A binder for this site on the ChsH2 C-terminal OB-fold domain-containing protein from Clostridiaceae faced two kinds of chemistry. The target's strands presented aromatic and aliphatic side chains alongside threonines and basic residues, while nearby loops carried glutamates, which are costly to strip of water. No binding was measured; every structure and outcome here came from computational prediction.

Target sequence: MNKKGEIFTYTIINVASEEFQDKVPYMVAVVKQGENKIFTRIDNYEEGKEVKIGMEVEFSRIDENGSKLYKFI

Starting antibody Fv: VH: QVQLQQPGAELVKPGASVKVSCKASGYDITFTYLYWVKQRPGQGLEWIGRIIPVIDETNYNQKFKGKATLTVDKSSSTAYMQLSSLTSEDSAVYYCAINLIPGTNNLRYWGQGTSVTVSS VL: DIVMTQSQKFMSTSVGDRVSVTCKASQNIGLLLAWYQQKPGQSPKALIYSAKKRYSGVPDRFTGSGSGTDFTLTISNVQSEDLAEYFCQQALDEPITFGAGTKLELK

Computed backbone of the complex, before any changes:
């Protein structure tokens, strides 16, 4: 669980569904951990952060839906 | 504006297959969960499965394994569900639906549905 | 599989009334419950997520409540356009499952 990974691909969502209206912009990404790929949200993305493929991330928390969120180190 | 467009109707023969399309606009289909739902009159709503296009991952309700196959063509922004070995029990309205937020199973946006009729 | 039970298949009401549609989960699902409205010939329309939160454009006369296993959709001041079928859906686990629906009819 507490494993580092890296951004494999991502997009920044600027038009939220109603569930996330307060949280735009937000980032969704595929996090690569060895051979595993996880599609999730990046918990500590802030507007204006320069994001590059290969940036390191680590496990952040499990949200109310049981989803495993990651964050930039 | 997020929209999902499906064909209105498909008439097919028993034993054949049908491929139902779901064309997305107003968002990037790659970074979604895309769901398929069956509705027969009086039978309510049944989840068939979902696909996560960016990682090419599917999960099927056990009831529909071997019956349904989910794919996405990212370049045309179109999801497909193929139903095989059709019987009268497959006659139903089939919806595609999406969720834009990973890890939530809220079917926020729905297509208009495709009525599949299997006639002998 | 998580079974979602809507014990009332039909409910009769009049314009202006307050009506409550109930939904019971076979196990604790926390707040992970959605409500949908479906009118004849139309696709389902999302109303409520996370048990209590309305989507944009959903009138505030629709109120979701409950947690755990027991959930309620309350429609205050029922309007004629609210005459539809209502489905609950658990959002906790795959396979995603729905209640059988409750059809709201005029008296």
């Amino acid at each position: 669980m507490n494993k580092k990974g890296e951004i494999f691909t991502y997009t920044i969502i600027n038009v939220a569904s109603e569930e996330f209206q307060d949280k735009v912009p937000y980032m969704v990404a595929v996090v690569k951990q060895g051979e595993n790929k996880i599609f999730t949200r990046i918990d500590n993305y802030e507007e204006g952060k320069e994001v590059k493929i290969g940036m390191e991330v680590e496990f952040s928390r499990i949200d109310e839906n049981g989803s495993k969120l990651y964050k930039f180190i | 504006q997020v929209q999902l467009q499906q064909p209105g109707a498909e008439l097919v023969k028993p034993g054949a297959s049908v491929k139902v399309s779901c064309k997305a606009s107003g968002y990037d289909i790659t970074f979604t969960y895309l769901y398929w739902v069956k509705q027969r009159p009086g039978q309510g709503l049944e989840w068939i499965g979902r696909i996560i296009p960016v990682i090419d991952e599917t999960n099927y309700n056990q009831k529909f394994k071997g019956k349904a196959t989910l794919t996405v063509d990212k370049s045309s922004s179109t999801a497909y569900m193929q139903l095989s070995s059709l019987t009268s029990e497959d006659s139903a309205v089939y919806y595609c639906a999406i969720n834009l937020i990973p890890g939530t199973n809220n079917l926020r946006y729905w297509g208009q549905g495709t009525s599949v009729t299997v006639s002998s | 599989d998580i079974v979602m039970t809507q014990s009332q298949k039909f409910m009769s009401t009049s314009v202006g009334d307050r009506v409550s549609v109930t939904c019971k989960a076979s196990q604790n699902i926390g707040l992970l419950l959605a409500w949908y409205q479906q009118k004849p010939g139309q696709s389902p329309k999302a109303l409520i997520y996370s048990a209590k939160k309305r989507y944009s454009g959903v009138p505030d006369r629709f109120t979701g409540s409950g947690s755990g296993t027991d959930f309620t959709l309350t429609i205050s001041n029922v309007q004629s356009e609210d005459l539809a079928e209502y489905f609950c859906q658990q959002a906790l686990d795959e396979p995603i499952t729905f209640g059988a629906g409750t059809k709201l009819e005029l008296k």

Residues are numbered sequentially along each chain, not by an antibody scheme, and those without a chain label belong to the target. Initially, heavy-chain Phe31, Tyr33, Ile52, Val54, Ile55 and Pro102 surrounded the target's Phe39, while light-chain Tyr49, Tyr55 and Ser56 met the loop bearing Glu18 and Glu19. Each variant was built on the running best.

## Variant 1

Scoring heavy-chain F31Y with P102I suggested poorer binding to the target. Heavy-chain Phe31 in CDR-H1 had covered Thr9, Tyr10, Thr11, Val28 and Phe39, and heavy-chain Pro102 in CDR-H3 had rested on Val28, Phe39, Thr40 and Arg41. The variant could not be placed reliably, so neither substitution could be blamed. The starting design stayed.

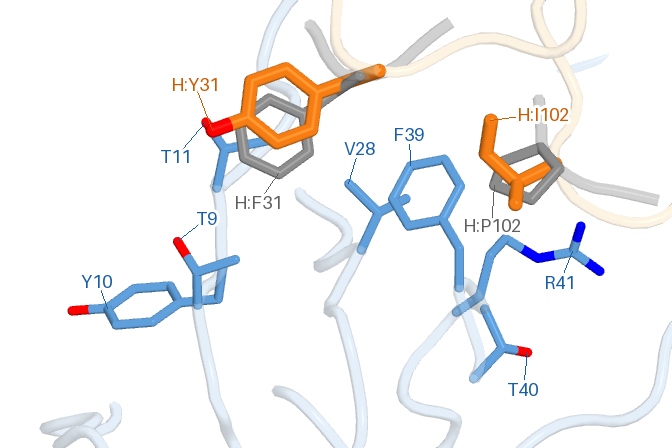
Heavy-chain F31Y and P102I near Tyr10, Val28 and Phe39, with old side chains gray, new ones orange and target residues blue. Each close-up shows one of several predicted models, with close polar atoms joined by dashes; the text counts only contacts that most of the models share.

## Variant 2

Modelled in complex with the target, the heavy-chain P102Q and G103D variant seemed no different as a binder. The glutamine kept proline's packing partners but lost its backbone hydrogen bond to Arg41, while the aspartate settled against Ser67. Heavy-chain Arg108 also lost its salt bridge to Glu18. Gains and losses may have cancelled, and neither substitution was kept.

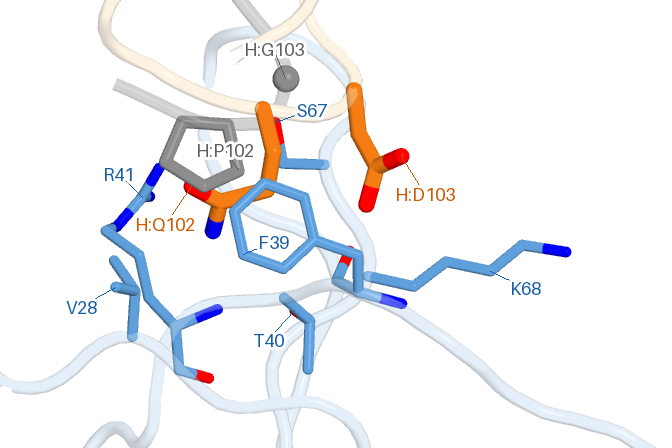
Heavy-chain P102Q and G103D near Phe39, Arg41 and Ser67.

## Variant 3

The variant with heavy-chain I101S and light-chain S56Y was predicted to bind much like the running best, which stayed. The small CDR-H3 serine retained Phe20 but no longer reached Glu19 or Arg41. In CDR-L2, the tyrosine added a backbone hydrogen bond to Glu18, perhaps offsetting the lost packing.

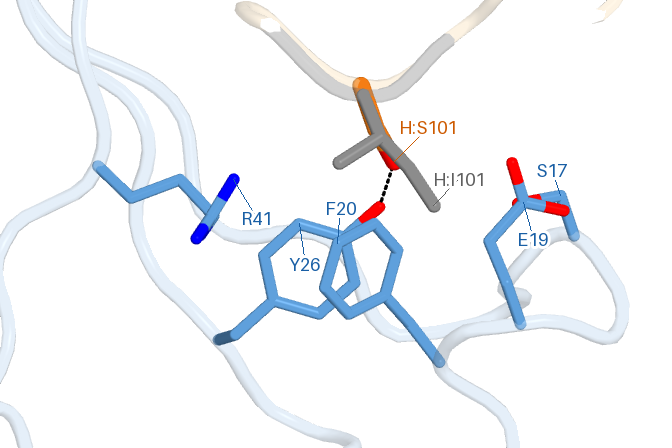
Heavy-chain I101S near Glu19, Phe20 and Arg41.

## Variant 4

By the model's reckoning, heavy-chain F31V with I55Y made a weaker binder, and both were dropped. The CDR-H2 isoleucine had touched Val30 and Phe39. No dependable pose emerged, though valine was plausibly too short to span the strand surface that phenylalanine had covered.

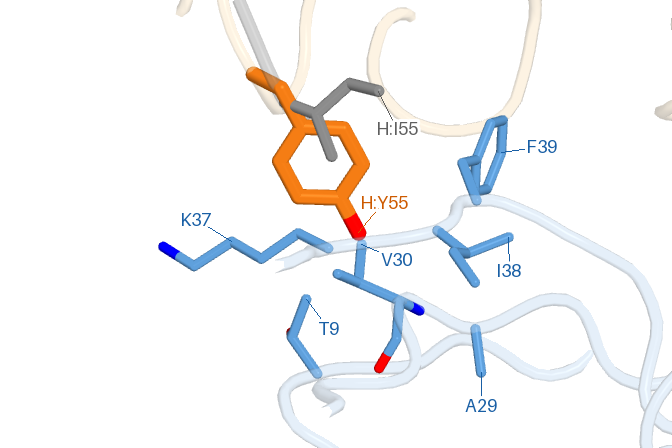
Heavy-chain I55Y near Val30, Lys37 and Phe39, with the variant laid onto the earlier design's pose.

## Variant 5

Scoring heavy-chain Y109P with light-chain Y55R suggested essentially unchanged binding, and neither was adopted. The heavy-chain tyrosine had only grazed Ser17 and Glu18, so a proline without steady contact probably cost little. The arginine exchanged packing on Glu18 for a salt bridge with Glu19. Such exposed charge pairs often gain little, because water already stabilizes both partners.

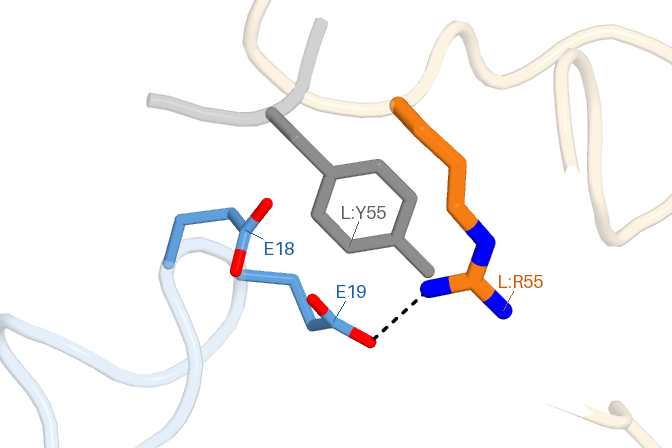
Light-chain Y55R beside Glu18 and Glu19.

## Variant 6

Once modelled, the variant with heavy-chain P102K and light-chain Y55V appeared to be a far weaker binder and was discarded. Its position on the target was uncertain. Lysine may have brought a positive charge too close to nonpolar Val28 and Phe39 and to Arg41, but losing the tyrosine against Glu18 could also have mattered.

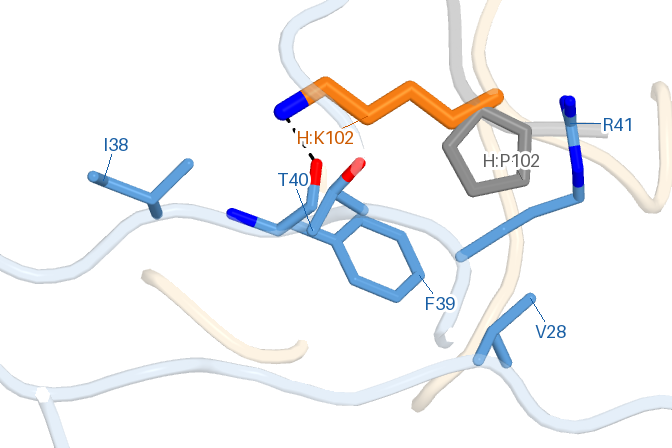
Heavy-chain P102K near Val28, Phe39 and Arg41.

## Variant 7

The variant with heavy-chain G103L and light-chain Y55H matched the running best in predicted binding and was not kept. Leucine reached Thr40 and Ser67, and histidine hydrogen-bonded to Glu18. However, heavy-chain Pro102 lost contact with Thr40, suggesting that some packing had merely moved between neighbours.

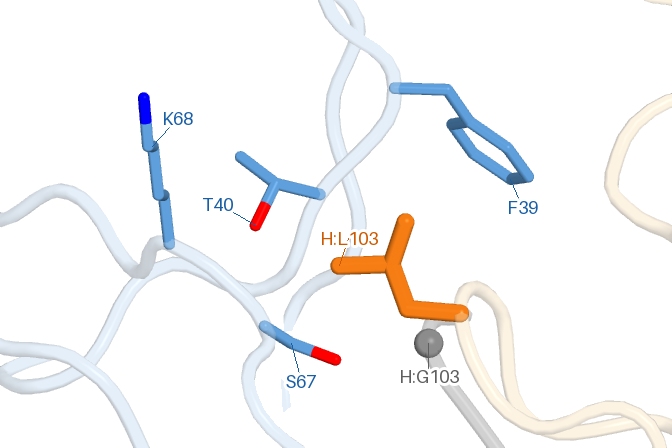
Heavy-chain G103L near Thr40 and Ser67.

## Variant 8

By the model's estimate, heavy-chain I52Y with light-chain S56T bound far more weakly, so the starting design remained. The original residues had contacted Phe39 and Glu18, respectively. Tyrosine may have been too bulky for this CDR-H2 position, but there was no trustworthy pose to confirm that.

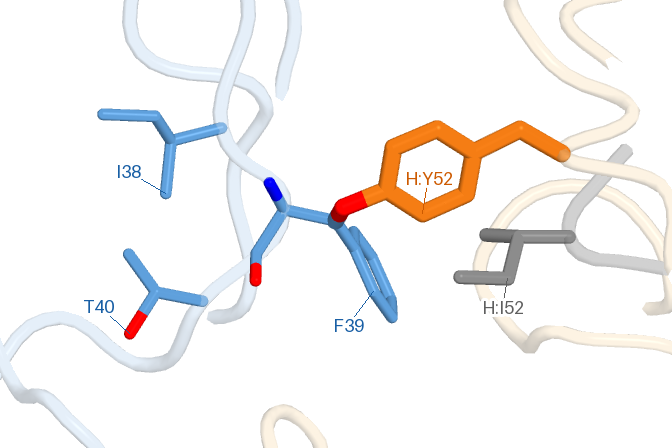
Heavy-chain I52Y near Ile38, Phe39 and Thr40.

## Variant 9

Scoring heavy-chain I52L with T104S suggested better binding, and this variant became the running best. Leucine stayed on Phe39, while the CDR-H3 serine only brushed Asn65, where threonine had packed. Elsewhere, heavy-chain Arg108 gained a salt bridge with Glu19 and light-chain Ser56 a hydrogen bond to Glu18, although heavy-chain Val54 left Val30 and Phe39. These conservative substitutions may have worked by letting the whole interface resettle.

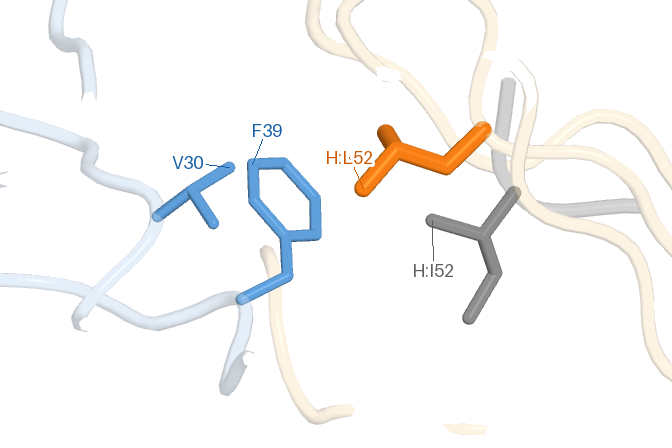
Heavy-chain I52L near Val30 and Phe39.

## Variant 10

In the modelled complex, the variant with heavy-chain V54Q and light-chain K53Y seemed a weaker binder, and it was set aside. Valine had rested on Thr9, which glutamine scarcely reached, and the CDR-L2 tyrosine replaced a salt bridge to Glu64 with simple packing. Heavy-chain Phe31 also lost Thr9, Tyr10 and Val28. New backbone hydrogen bonds from heavy-chain Gly103 apparently did not compensate.

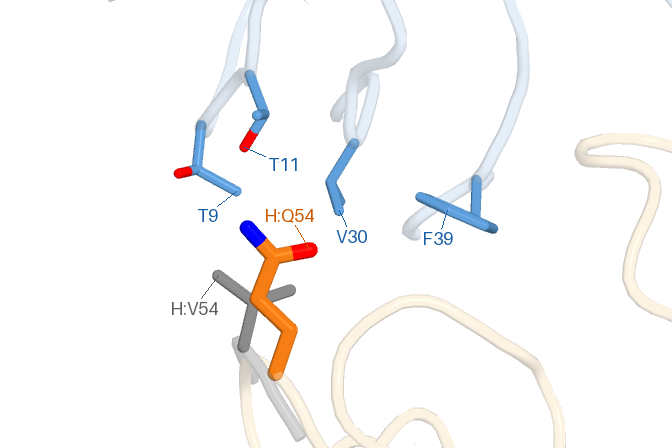
Heavy-chain V54Q near Thr9, Val30 and Phe39.

## Variant 11

The heavy-chain F31A and L52Q variant was predicted to be far weaker than the running best and was dropped. Both original side chains had lain against Phe39. Although the new pose was unresolved, removing an aromatic ring while making the second position polar probably stripped away much of that hydrophobic cover.

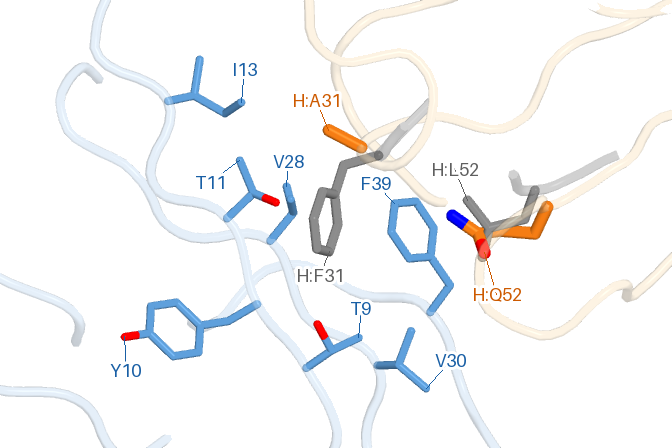
Heavy-chain F31A and L52Q near Tyr10, Val28 and Phe39.

## Variant 12

By the model's reckoning, heavy-chain F31Y with P102Y made a stronger binder, and both were carried forward. Heavy-chain Tyr31 kept phenylalanine's packing and added hydrogen bonds to Thr9 and the Tyr10 backbone. Heavy-chain Tyr102 covered proline's packing partners plus Tyr26 and Ser67. It traded a backbone hydrogen bond to Ser67 for one to Tyr26 and also bonded to the Phe39 backbone.

Heavy-chain Leu100 and Ile101 engaged Tyr26 too, suggesting that CDR-H3 had found a broader seat. F31Y had fared worse alongside P102I, so the choice at heavy-chain position 102 probably mattered, although the background had also changed.

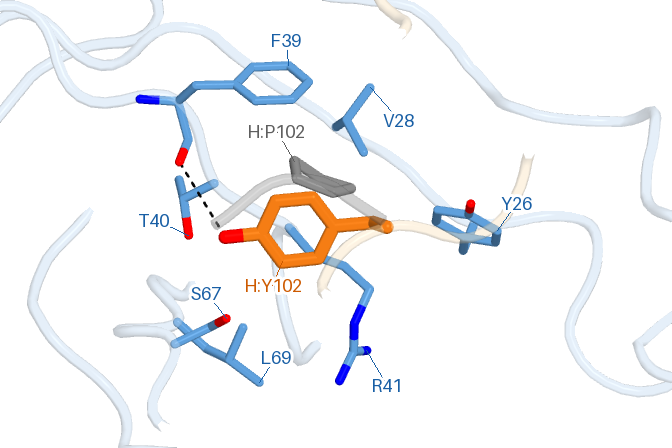
Heavy-chain P102Y near Tyr26, Phe39 and Arg41.

## Variant 13

Scoring heavy-chain V54Q with Y102F suggested much poorer binding, and neither was retained. The valine had only skimmed Thr9 and Val30, whereas the tyrosine had been extensively engaged. Losing its hydroxyl may have hurt, but no reliable pose was obtained, and V54Q had already appeared in a losing variant.

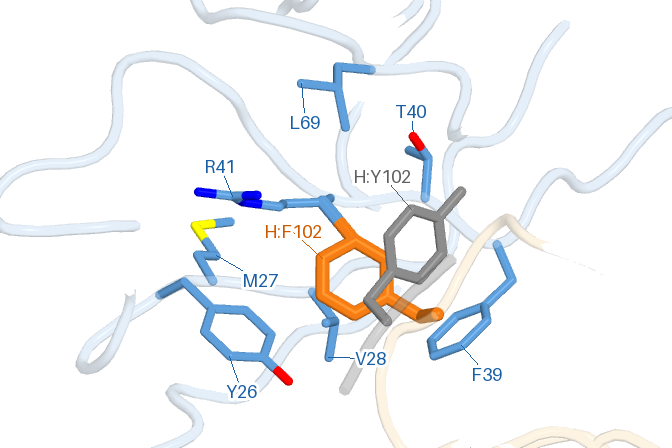
Heavy-chain Y102F near Tyr26, Val28 and Phe39.

## Variant 14

Modelled with the target, the variant with heavy-chain Y33F and light-chain S56D looked a far weaker binder and was rejected. The CDR-H1 ring still met Phe39. The aspartate hydrogen-bonded to Gln21 but put a negative charge beside Glu18, while heavy-chain Ile101 and Tyr102 lost their packing on Tyr26. Repulsion was a plausible cause, though the missing hydroxyl could have contributed.

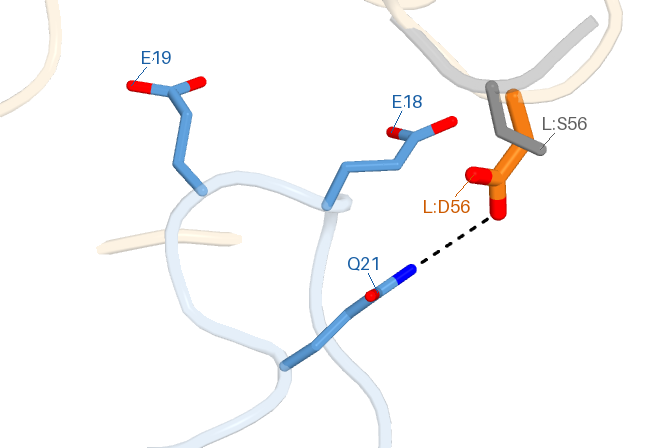
Light-chain S56D near Glu18, Glu19 and Gln21.

## Variant 15

The heavy-chain Y31W and I55L variant was a stronger predicted binder than the running best and replaced it. Tryptophan covered the same residues as tyrosine without its hydrogen bonds, and leucine kept Val30 and Lys37. The contacts alone did not explain the gain; the larger ring or the differently branched leucine may have fitted more closely.

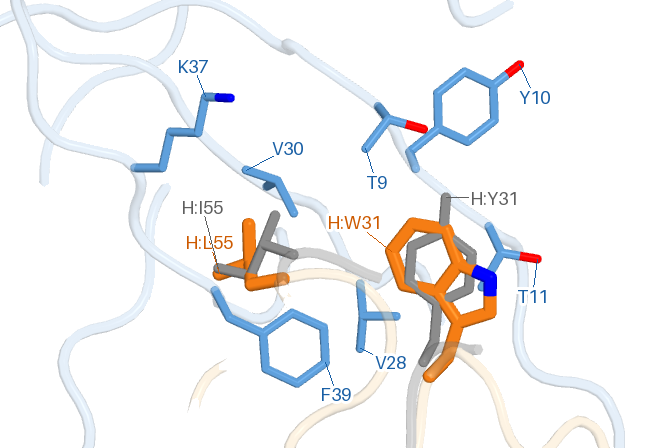
Heavy-chain Y31W and I55L near Tyr10, Val30, Lys37 and Phe39.

## Variant 16

According to the model, heavy-chain N99S with Y102P bound far more weakly, so the running best stood. Neither asparagine nor serine made steady contact from this CDR-H3 position. Proline kept Val28, Phe39 and Thr40 but gave up Tyr26 and Arg41, and heavy-chain Ile101 lost Lys23 and Tyr26. The tyrosine may have been positioning its neighbours as well.

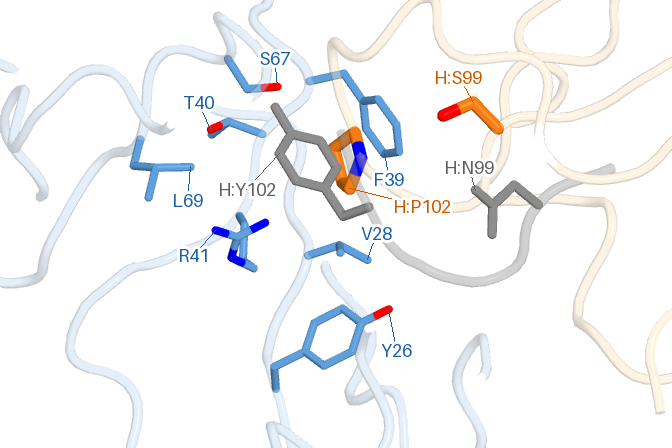
Heavy-chain Y102P and N99S with Tyr26, Phe39 and Arg41.

## Variant 17

Scoring heavy-chain I101L with Y102P suggested much poorer binding, and both were discarded. Leucine held Phe20 but not Lys23 or Tyr26, and proline again missed Tyr26 and Arg41. The repeated pattern implicated Y102P, although it was never tested alone.

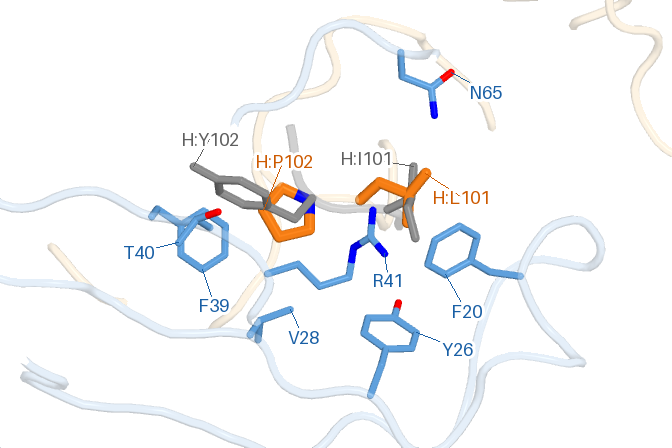
Heavy-chain Y102P and I101L near Phe20, Tyr26 and Phe39, with the old binder laid onto the new pose.

## What the predictions favored

The overall best was variant 15, predicted to bind far better than the start. It carried heavy-chain F31W, I52L, I55L, P102Y and T104S, with the light chain unchanged.

Final sequence: VH: QVQLQQPGAELVKPGASVKVSCKASGYDITWTYLYWVKQRPGQGLEWIGRILPVLDETNYNQKFKGKATLTVDKSSSTAYMQLSSLTSEDSAVYYCAINLIYGSNNLRYWGQGTSVTVSS VL: DIVMTQSQKFMSTSVGDRVSVTCKASQNIGLLLAWYQQKPGQSPKALIYSAKKRYSGVPDRFTGSGSGTDFTLTISNVQSEDLAEYFCQQALDEPITFGAGTKLELK

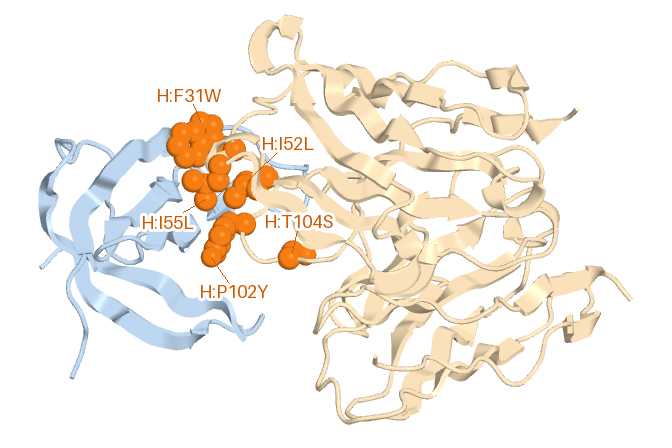
The final complex, with the target pale blue, the binder pale orange and side chains that differ from the start as orange spheres.

The predictions favored large aromatics on the target's strands: tryptophan at heavy-chain position 31, over Thr9 to Thr11, Val28 and Phe39, and tyrosine at heavy-chain position 102, reaching Tyr26 and Arg41. Around them, they favored heavy-chain Tyr33 on Phe39, aliphatic residues at heavy-chain positions 52, 54 and 55 over Val30 and Phe39, and heavy-chain Ile101 against Phe20, Lys23 and Tyr26. The acidic loop was served by heavy-chain Arg108 and the uncharged light-chain Tyr49, Tyr55 and Ser56.

Because substitutions came in pairs, the warnings remained inferences. The predictions disfavored small residues at heavy-chain position 31, bulky or polar ones at 52, glutamine at 54, and lysine or a return to proline at 102, as well as a negative charge at light-chain position 56 facing Glu18.